# Mutating an antibody against a Psychrobacter phage tail assembly protein

The target was a phage tail assembly protein from Psychrobacter: MSKDTSAATIEELKEKDDATAPPALPINPDIETVEFDNPIIRGNLTIAEVNINKPKTGALRGLSLADLLKLDVDTVIKLVPRVSTPPLTENEVAALDPADFLSISTAVVGFFASKDQRAKARQEAETAKAEASPTA

The starting antibody Fv, with each chain numbered sequentially, was: VH: EVQLVESGGGLVQPGGSLRLSCAASGFTFSNGAIHWVRKAPGKGLEWVARIILESGNTRYADSVKGRFTISADTSKNTAYLQMNSLRAEDTAVYYCSRNKGDDALLLAYWGQGTLVTVSS VL: DIQMTQSPSSLSASVGDRVTITCRASQDIRIVLAWYQEKPGKAPKLLIYSADTLESGVPSRFSGSRSGTDFTLTISSLQPEDFATYYCQQLFRLPLTFGQGTKVEIK

Folding the sequences together gives this model.
């Protein structure tokens, strides 16, 4: 059940001369969705997942790139509000379950890999999600 | 006026394929989530799949992994469920649903459903 | 996966009765639970989210409450349009899971 890269999925959509063939939404390598194990409760709203946008250099102002690449906790707490949709507050990031904090930190740092590497990794992860479980 | 209209249901033999569509209007289709939920005859509701429109990120119920694919085309305001290798237990009314606000898992808006019958 | 155990599976009631439906989560989901109403031939309708917040346009006779992992939907005075099947659903994390449903029938 292996699938081609995200580029191949996009090209299948672009070659849609079959009148019934569905176009697929392309994977956006500049946005990473992070699903929380322990959702953020914000009043009567729940944030169970967040989109992390690839930081532009301007979003890093006042922060150390070296500290970010080391997963410095204070640096991640300051950066995530600048790049999350919906926007999280520093207090919310600081209060995340540690596993969720690690997931969000990894998503941010992962954007420093090459664009091709990120697209390939995302496509492989999406393909794995689509595969049937081998255990029952 | 958020509206979701499913189509593409019908009768299909086991092992066959079918594509469902969910046409959307009244909201920004480029963000948030679209879910598929089904209700088999005599049974309760079962979540099937979700796509995050911004990232293209997908998730599937274990019962459909490897057989179903969720997708969307934001230029047509339409989400899709491609169903392959269909089985009798896939017989159900299929609903598409849209989240509300910042909670991607809150199924606030629902279409009328489209019936899929998988029968030999 | 988080399992939702809903009870009763059905009940009979008269107009004006107070109706209580319960749902238990297999693990702590805090307040992250919704209730839906389903009528034959119609899509499910969101009634309550975050355990006790009424969706817009839902009559005030509907209410929700939580005690630990036990959640309750209450209809304070049943109306003729309330005869339907009710589902709880956890939305704490994927996969989303529903209770088995409670059919509320006219006595």
């Amino acid at each position: 059940m292996s699938k081609d890269t995200s580029a191949a999925t996009i090209e299948e959509l672009k070659e849609k001369d079959d009148a019934t063939a569905p176009p697929a939404l392309p994977i956006n390598p500049d946005i990473e969705t992070v699903e929380f194990d322990n959702p953020i409760i914000r009043g009567n709203l729940t944030i169970a997942e967040v989109n992390i946008n690839k930081p532009k250099t301007g979003a890093l102002r006042g922060l150390s790139l070296a500290d970010l690449l080391k997963l410095d906790v204070d640096t991640v707490i300051k950066l995530v509000p600048r790049v999350s949709t919906p926007p999280l507050t520093e207090n919310e990031v600081a209060a995340l379950d540690p596993a969720d904090f690690l997931s969000i930190s990894t998503a941010v740092v992962g954007f420093f890999a090459s664009k091709d590497q990120r697209a390939k990794a995302r496509q492989e992860a999406e393909t794995a999600k689509a595969e049937a479980s081998p255990t029952a | 006026e958020v509206q979701l209209v499913e189509s593409g249901g019908g009768l299909v033999q086991p092992g066959g394929s079918l594509r469902l569509s969910c046409a959307a209007s009244g909201f920004t289709f480029s963000n948030g989530a679209i879910h598929w939920v089904r209700k088999a005859p005599g049974k309760g509701l079962e979540w099937v799949a979700r796509i995050i429109l911004e990232s293209g990120n997908t998730r599937y119920a274990d019962s459909v992994k490897g057989r179903f694919t969720i997708s969307a085309d934001t230029s047509k305001n339409t989400a899709y469920l491609q169903m392959n290798s269909l089985r009798a237990e896939d017989t159900a009314v299929y609903y598409c649903s849209r989240n509300k606000g910042d909670d991607a898992l809150l199924l606030a808006y629902w279409g009328q459903g489209t019936l899929v019958t998988v029968s030999s | 996966d988080i399992q939702m155990t809903q009870s009763p599976s059905s009940l009979s009631a008269s107009v004006g009765d107070r109706v209580t439906i319960t749902c238990r989560a297999s693990q702590d989901i805090r307040i992250v639970l919704a209730w839906y109403q389903e009528k034959p031939g119609k899509a499910p309708k969101l009634l309550i989210y975050s355990a006790d917040t009424l969706e817009s346009g839902v009559p005030s006779r509907f209410s929700g409450s939580r005690s630990g992992t036990d959640f309750t939907l209450t209809i304070s005075s049943l109306q003729p349009e309330d005869f339907a099947t009710y589902y709880c659903q956890q939305l704490f994390r994927l996969p989303l899971t529903f209770g088995q449903g409670t059919k509320v029938e006219i006595k």

All structures and binding outcomes here came from prediction, and none was measured.

## The heavy CDR-H2 loop and its neighbors

The first variant carried heavy S55L. Ser55 had rested against the target's Ile31 and hydrogen-bonded to Thr33, with backbone-mediated bonds to Asn28 and Arg122. The variant was predicted to bind far worse, and no reliable bound arrangement emerged. Leucine lacks serine's hydroxyl and was probably too bulky for this spot.

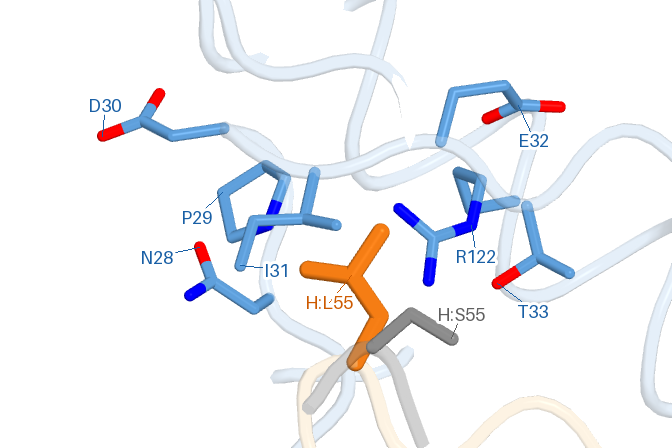
Heavy S55L overlaid on the earlier pose near target Asn28, Ile31, Thr33 and Arg122, with the old side chain gray, the new one orange and target residues blue. Each close-up shows one of several predicted models, with close polar atoms joined by dashes; the text follows the consensus of the predictions, so the two can differ.

The next variant combined heavy E54N, S55N and D103L with light R30K. Besides Ser55, these replaced Glu54, hydrogen-bonded to target Asn51; Asp103, lying against Thr46; and Arg30, which touched Ile41 and bonded to Pro39's backbone. The combination was computed to be highly unfavorable. The antibody could not be placed with confidence, and no single mutation could be blamed.

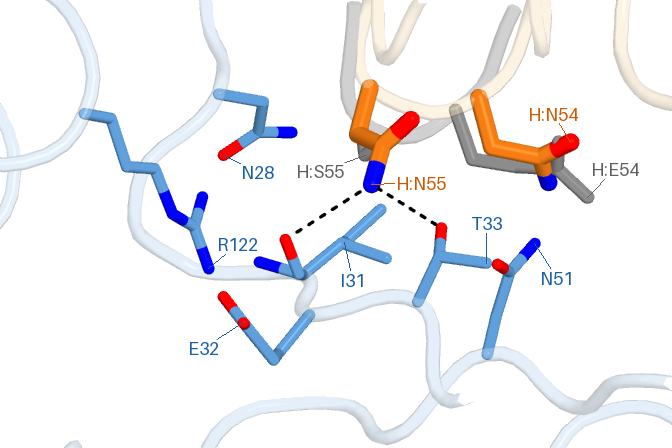
Heavy E54N and S55N near target Ile31, Thr33 and Asn51.

## The CDR3 loops

Light F92Y altered a CDR-L3 ring that sat against the target's Pro39. It was predicted to bind better and became the best design so far. Tyrosine kept the proline contact and added a hydrogen bond to Asn38, so its hydroxyl likely explained the gain. Heavy Ala72 and Asp102 also picked up contacts with target Leu25 and Leu45, respectively.

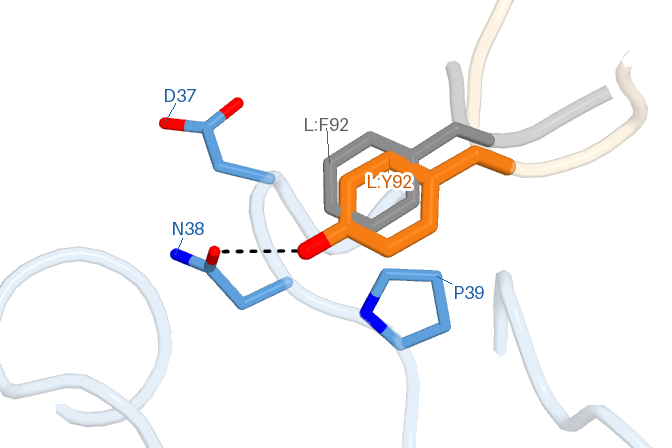
Light F92Y beside target Asp37, Asn38 and Pro39.

In CDR-H3, heavy A104L enlarged an alanine that touched target Glu49. This was expected to help, and it was carried forward alongside Tyr92. Leucine still met Glu49, perhaps covering more of that side chain's nonpolar stem, while heavy Ile52 came into contact with target Thr33.

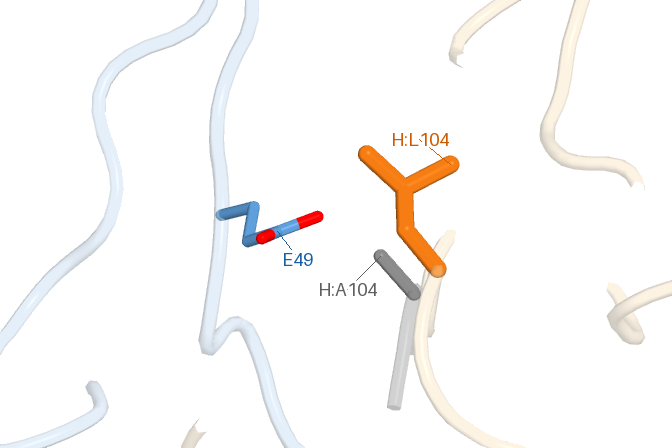
Heavy A104L next to target Glu49.

Light R93E reversed the charge of an arginine that leaned on target Asp37 and hydrogen-bonded to its backbone. It was predicted to destabilize the complex severely. Glutamate made no lasting target contact, plausibly because the aspartate repelled it. Contacts gained elsewhere, from heavy Gln82 to target Pro22 and light Arg30 to the Pro39 backbone, did not compensate.

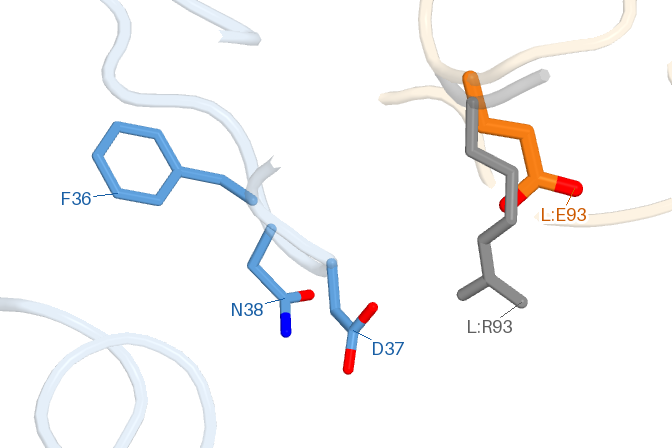
Light R93E near target Phe36, Asp37 and Asn38.

## Across both chains

Heavy S55R and G56E arrived together with light S50Y and L94F. Heavy Ser55 had contacted target Asn28, Ile31 and Thr33, and Gly56 had grazed Leu25 through Ile27. Light Ser50 had bonded to Asn44's backbone, while Leu94 only brushed Glu35 and Glu49. The set was expected to hurt badly and yielded no trustworthy model of the complex. Every replacement was larger, so crowding was plausible, though its source was not isolated.

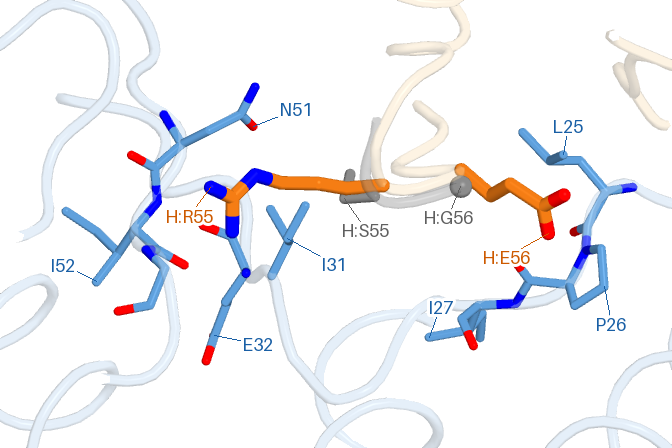
Heavy S55R and G56E overlaid on the earlier pose near target Leu25, Pro26, Ile27 and Ile31.

Another variant joined heavy R50K and D102Y with light L91H and L94S. Heavy Arg50 had formed salt bridges with target Glu35 and Glu49, and Asp102 had rested on Leu45 and Pro86. Light Leu91 had skimmed Ala48, and Leu94 the same glutamates. This variant was predicted to stabilize the complex and became the best design so far.

Lys50 preserved the salt bridges, Tyr102 lay against Leu45 and Pro86, His91 just reached Thr46 and Ala48, and Ser94 gained a hydrogen bond to Glu49. That bond and a ring on a nonpolar patch both made chemical sense, but the credit belonged to the group.

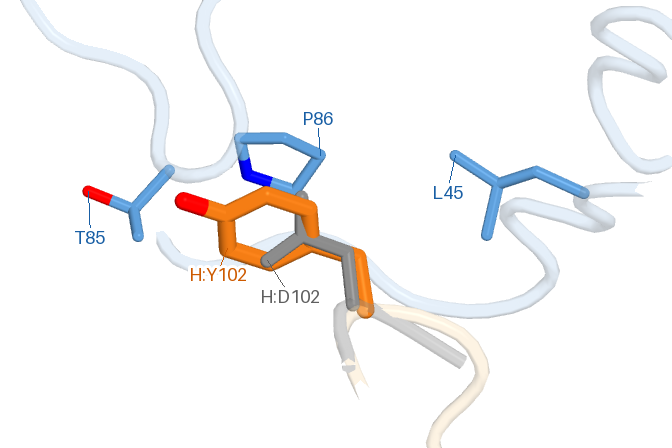
Heavy D102Y beside target Leu45, Thr85 and Pro86.

## Heavy-chain contacts

Heavy Y102R then replaced the tyrosine lying on target Leu45 and Pro86. Predicted binding stayed about the same, so Tyr102 remained. Arginine kept only the Pro86 contact, suggesting that the ring was not essential.

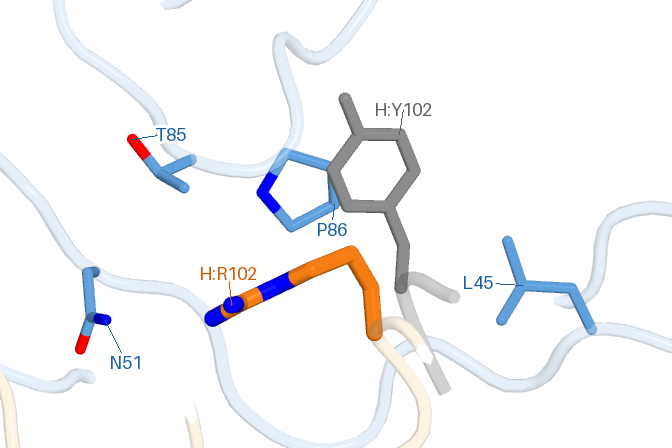
Heavy Y102R near target Leu45 and Pro86.

Heavy T58S trimmed a CDR-H2 threonine that hydrogen-bonded to Glu126 and Lys129 on a target helix, partly through backbone atoms. The mutation was computed to be roughly neutral and was not kept. Serine made only glancing contact with those residues, hinting that the bonds contributed little.

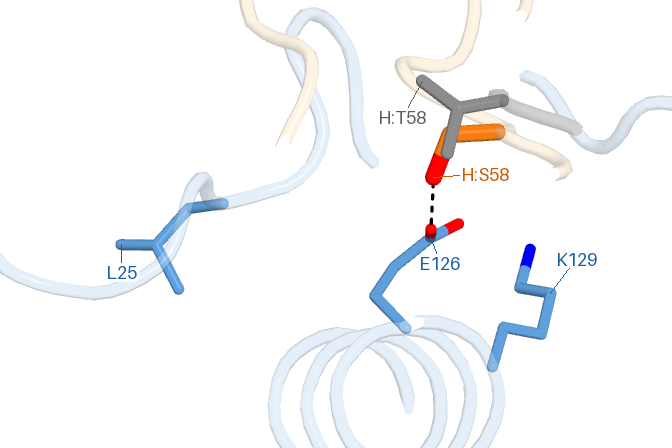
Heavy T58S near target Glu126 and Lys129.

Heavy E54D shortened the glutamate that touched target Ile31 and Asn51 and hydrogen-bonded to the latter. It was expected neither to help nor to hurt. Aspartate maintained these interactions, so the extra reach seemed unnecessary.

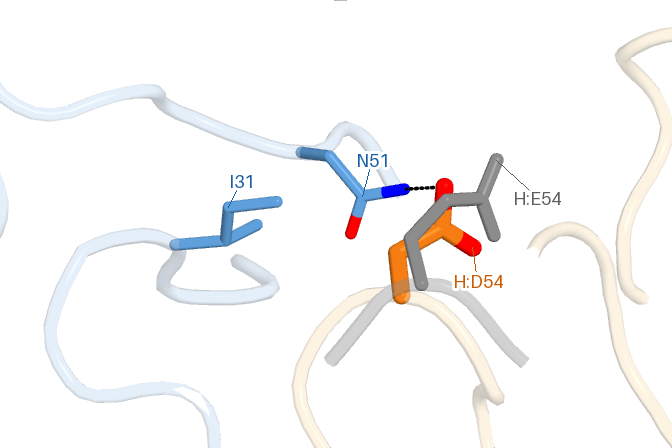
Heavy E54D beside target Ile31 and Asn51.

With Glu54 still in place against target Ile31 and Asn51, heavy E54Q removed its charge. This variant was predicted to bind about as well as the best design so far. Glutamine retained the Ile31 contact and the Asn51 hydrogen bond, which an amide can make without a charge.

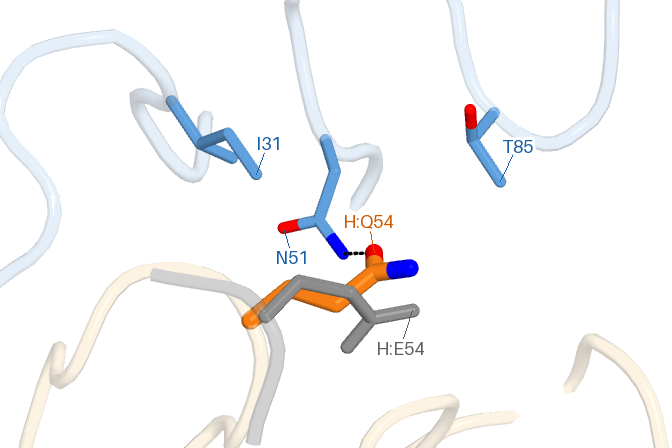
Heavy E54Q beside target Ile31 and Asn51.

Heavy T58L swapped the threonine bonded to target Glu126 and Lys129 for a nonpolar residue. The computed stability of the complex hardly moved, and threonine stayed. Leucine had no persistent target contact, and neighboring heavy Asn57 lost its bond to Lys129, further evidence that these links to the helix were dispensable.

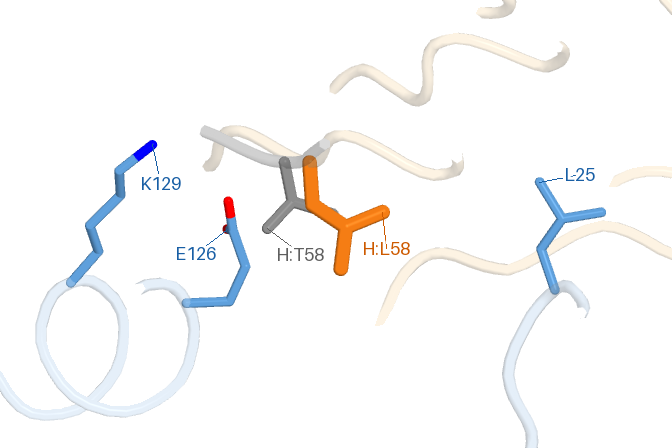
Heavy T58L near target Leu25, Glu126 and Lys129.

## Around target Asp37 and Asn51

Light R93H changed the arginine that touched target Asp37 and bonded to its backbone. It was computed to be about neutral and was set aside. Histidine kept both interactions. Light Tyr92 lost its bond to target Asn38, while heavy Arg19 and Tyr80 gained contact with Pro22. Compared with R93E, this suggested that position 93 needed a hydrogen-bond donor, or simply no acid, more than a full positive charge.

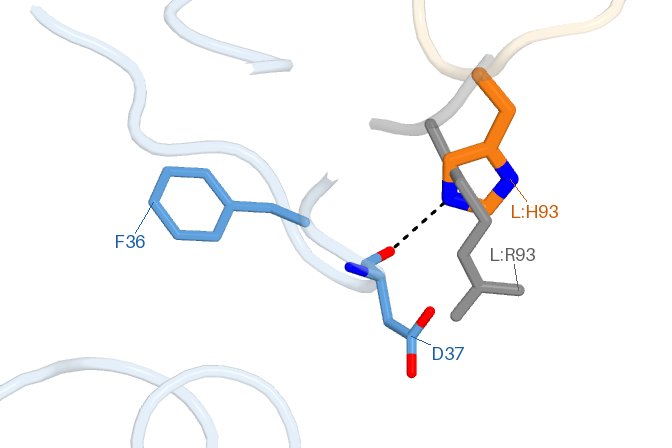
Light R93H beside target Phe36 and Asp37.

Heavy E54A cut away most of the side chain that met target Ile31 and hydrogen-bonded to Asn51. Little change in binding was predicted, and Glu54 was retained. Alanine touched only Ile31, so the Asn51 bond appeared optional.

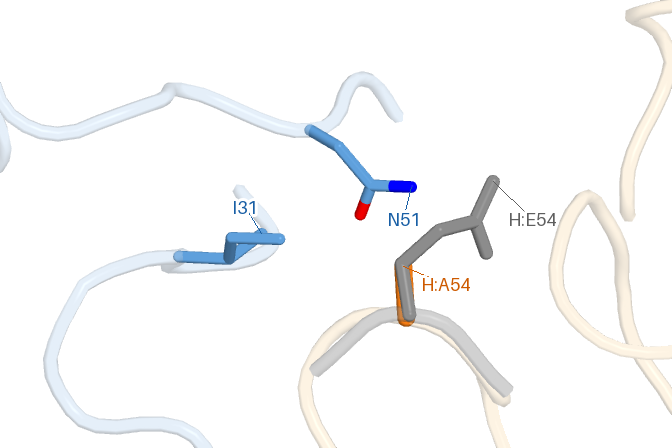
Heavy E54A near target Ile31 and Asn51.

## Heavy CDR-H2 and CDR-H3

One variant grouped heavy S55F, T58I, Y102K and D103E. Ser55 had nestled against target Ile31 and Glu32 while bonding to Thr33, and Thr58 had bonded to Glu126 and Lys129. Tyr102 had covered Leu45 and Pro86, and Asp103 had touched Thr46. The variant was predicted to bind much worse, with no dependable docked structure. Phe55 was the likeliest cause, since leucine alone had been so disruptive there, but this combination could not prove it.

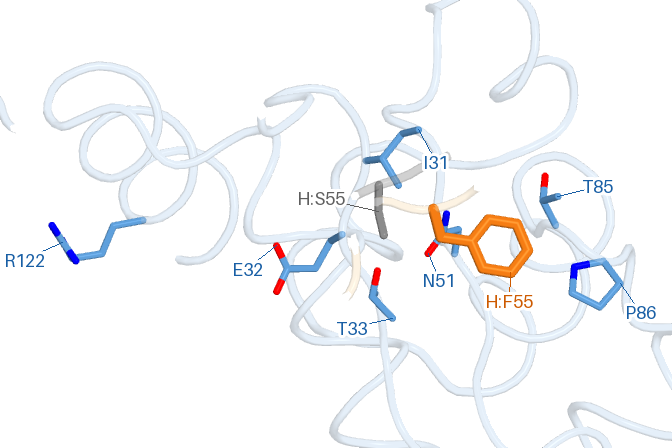
Heavy S55F near target Ile31, Glu32 and Thr33.

Heavy D103Q replaced the aspartate resting on target Thr46 with a longer, neutral side chain. It was expected to make little difference and was not adopted. Glutamine touched Leu45 and Thr46 and bonded to the Thr46 backbone, and light Thr53 gained a bond to Asn44. Losses on the light chain may have offset this: Val32 left target Ile41, Tyr49 left Asn44, and Tyr92 no longer bonded to Asn38.

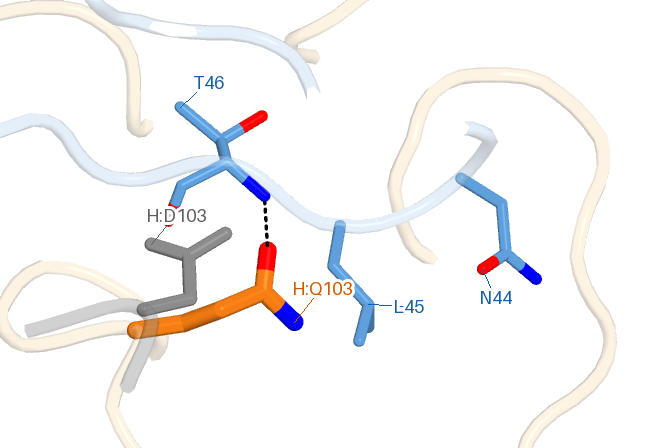
Heavy D103Q beside target Asn44, Leu45 and Thr46.

## What this target wants from a binder

The best design overall carried heavy R50K, D102Y and A104L with light L91H, F92Y and L94S. It was predicted to bind far better than the starting antibody, with a confidently modelled interface.

Its sequence was: VH: EVQLVESGGGLVQPGGSLRLSCAASGFTFSNGAIHWVRKAPGKGLEWVAKIILESGNTRYADSVKGRFTISADTSKNTAYLQMNSLRAEDTAVYYCSRNKGYDLLLLAYWGQGTLVTVSS VL: DIQMTQSPSSLSASVGDRVTITCRASQDIRIVLAWYQEKPGKAPKLLIYSADTLESGVPSRFSGSRSGTDFTLTISSLQPEDFATYYCQQHYRSPLTFGQGTKVEIK

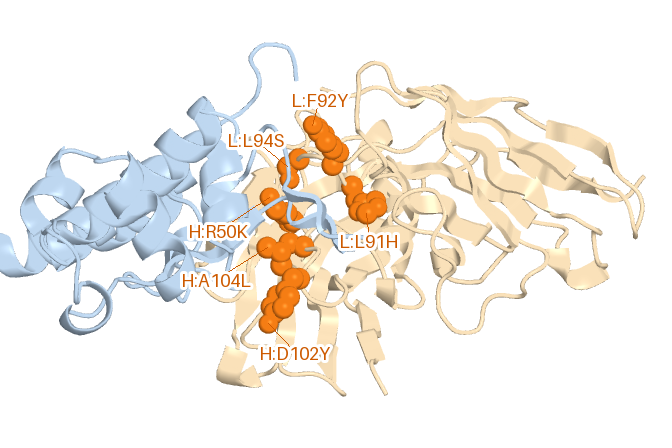
The final complex, with the target pale blue, the antibody pale orange and side chains that differ from the start as orange spheres.

The predictions favored meeting the target's Glu35 and Glu49 with positive and polar partners: heavy Lys50 bridged both, heavy Arg59 paired with Glu35, and light Ser94 bonded to Glu49, though none was tested alone. Single mutations supported leucine over alanine at heavy 104, against Glu49, and tyrosine over phenylalanine at light 92, against Asn38 and Pro39.

They also favored keeping the small, polar serine at heavy 55, beside target Ile31 and Thr33, and a donor such as arginine or histidine at light 93, beside Asp37. Heavy 54, 58, 102 and 103 tolerated the single substitutions tried on the best design, with no computed gain. The changes to avoid were added bulk at heavy 55 and a negative charge at light 93.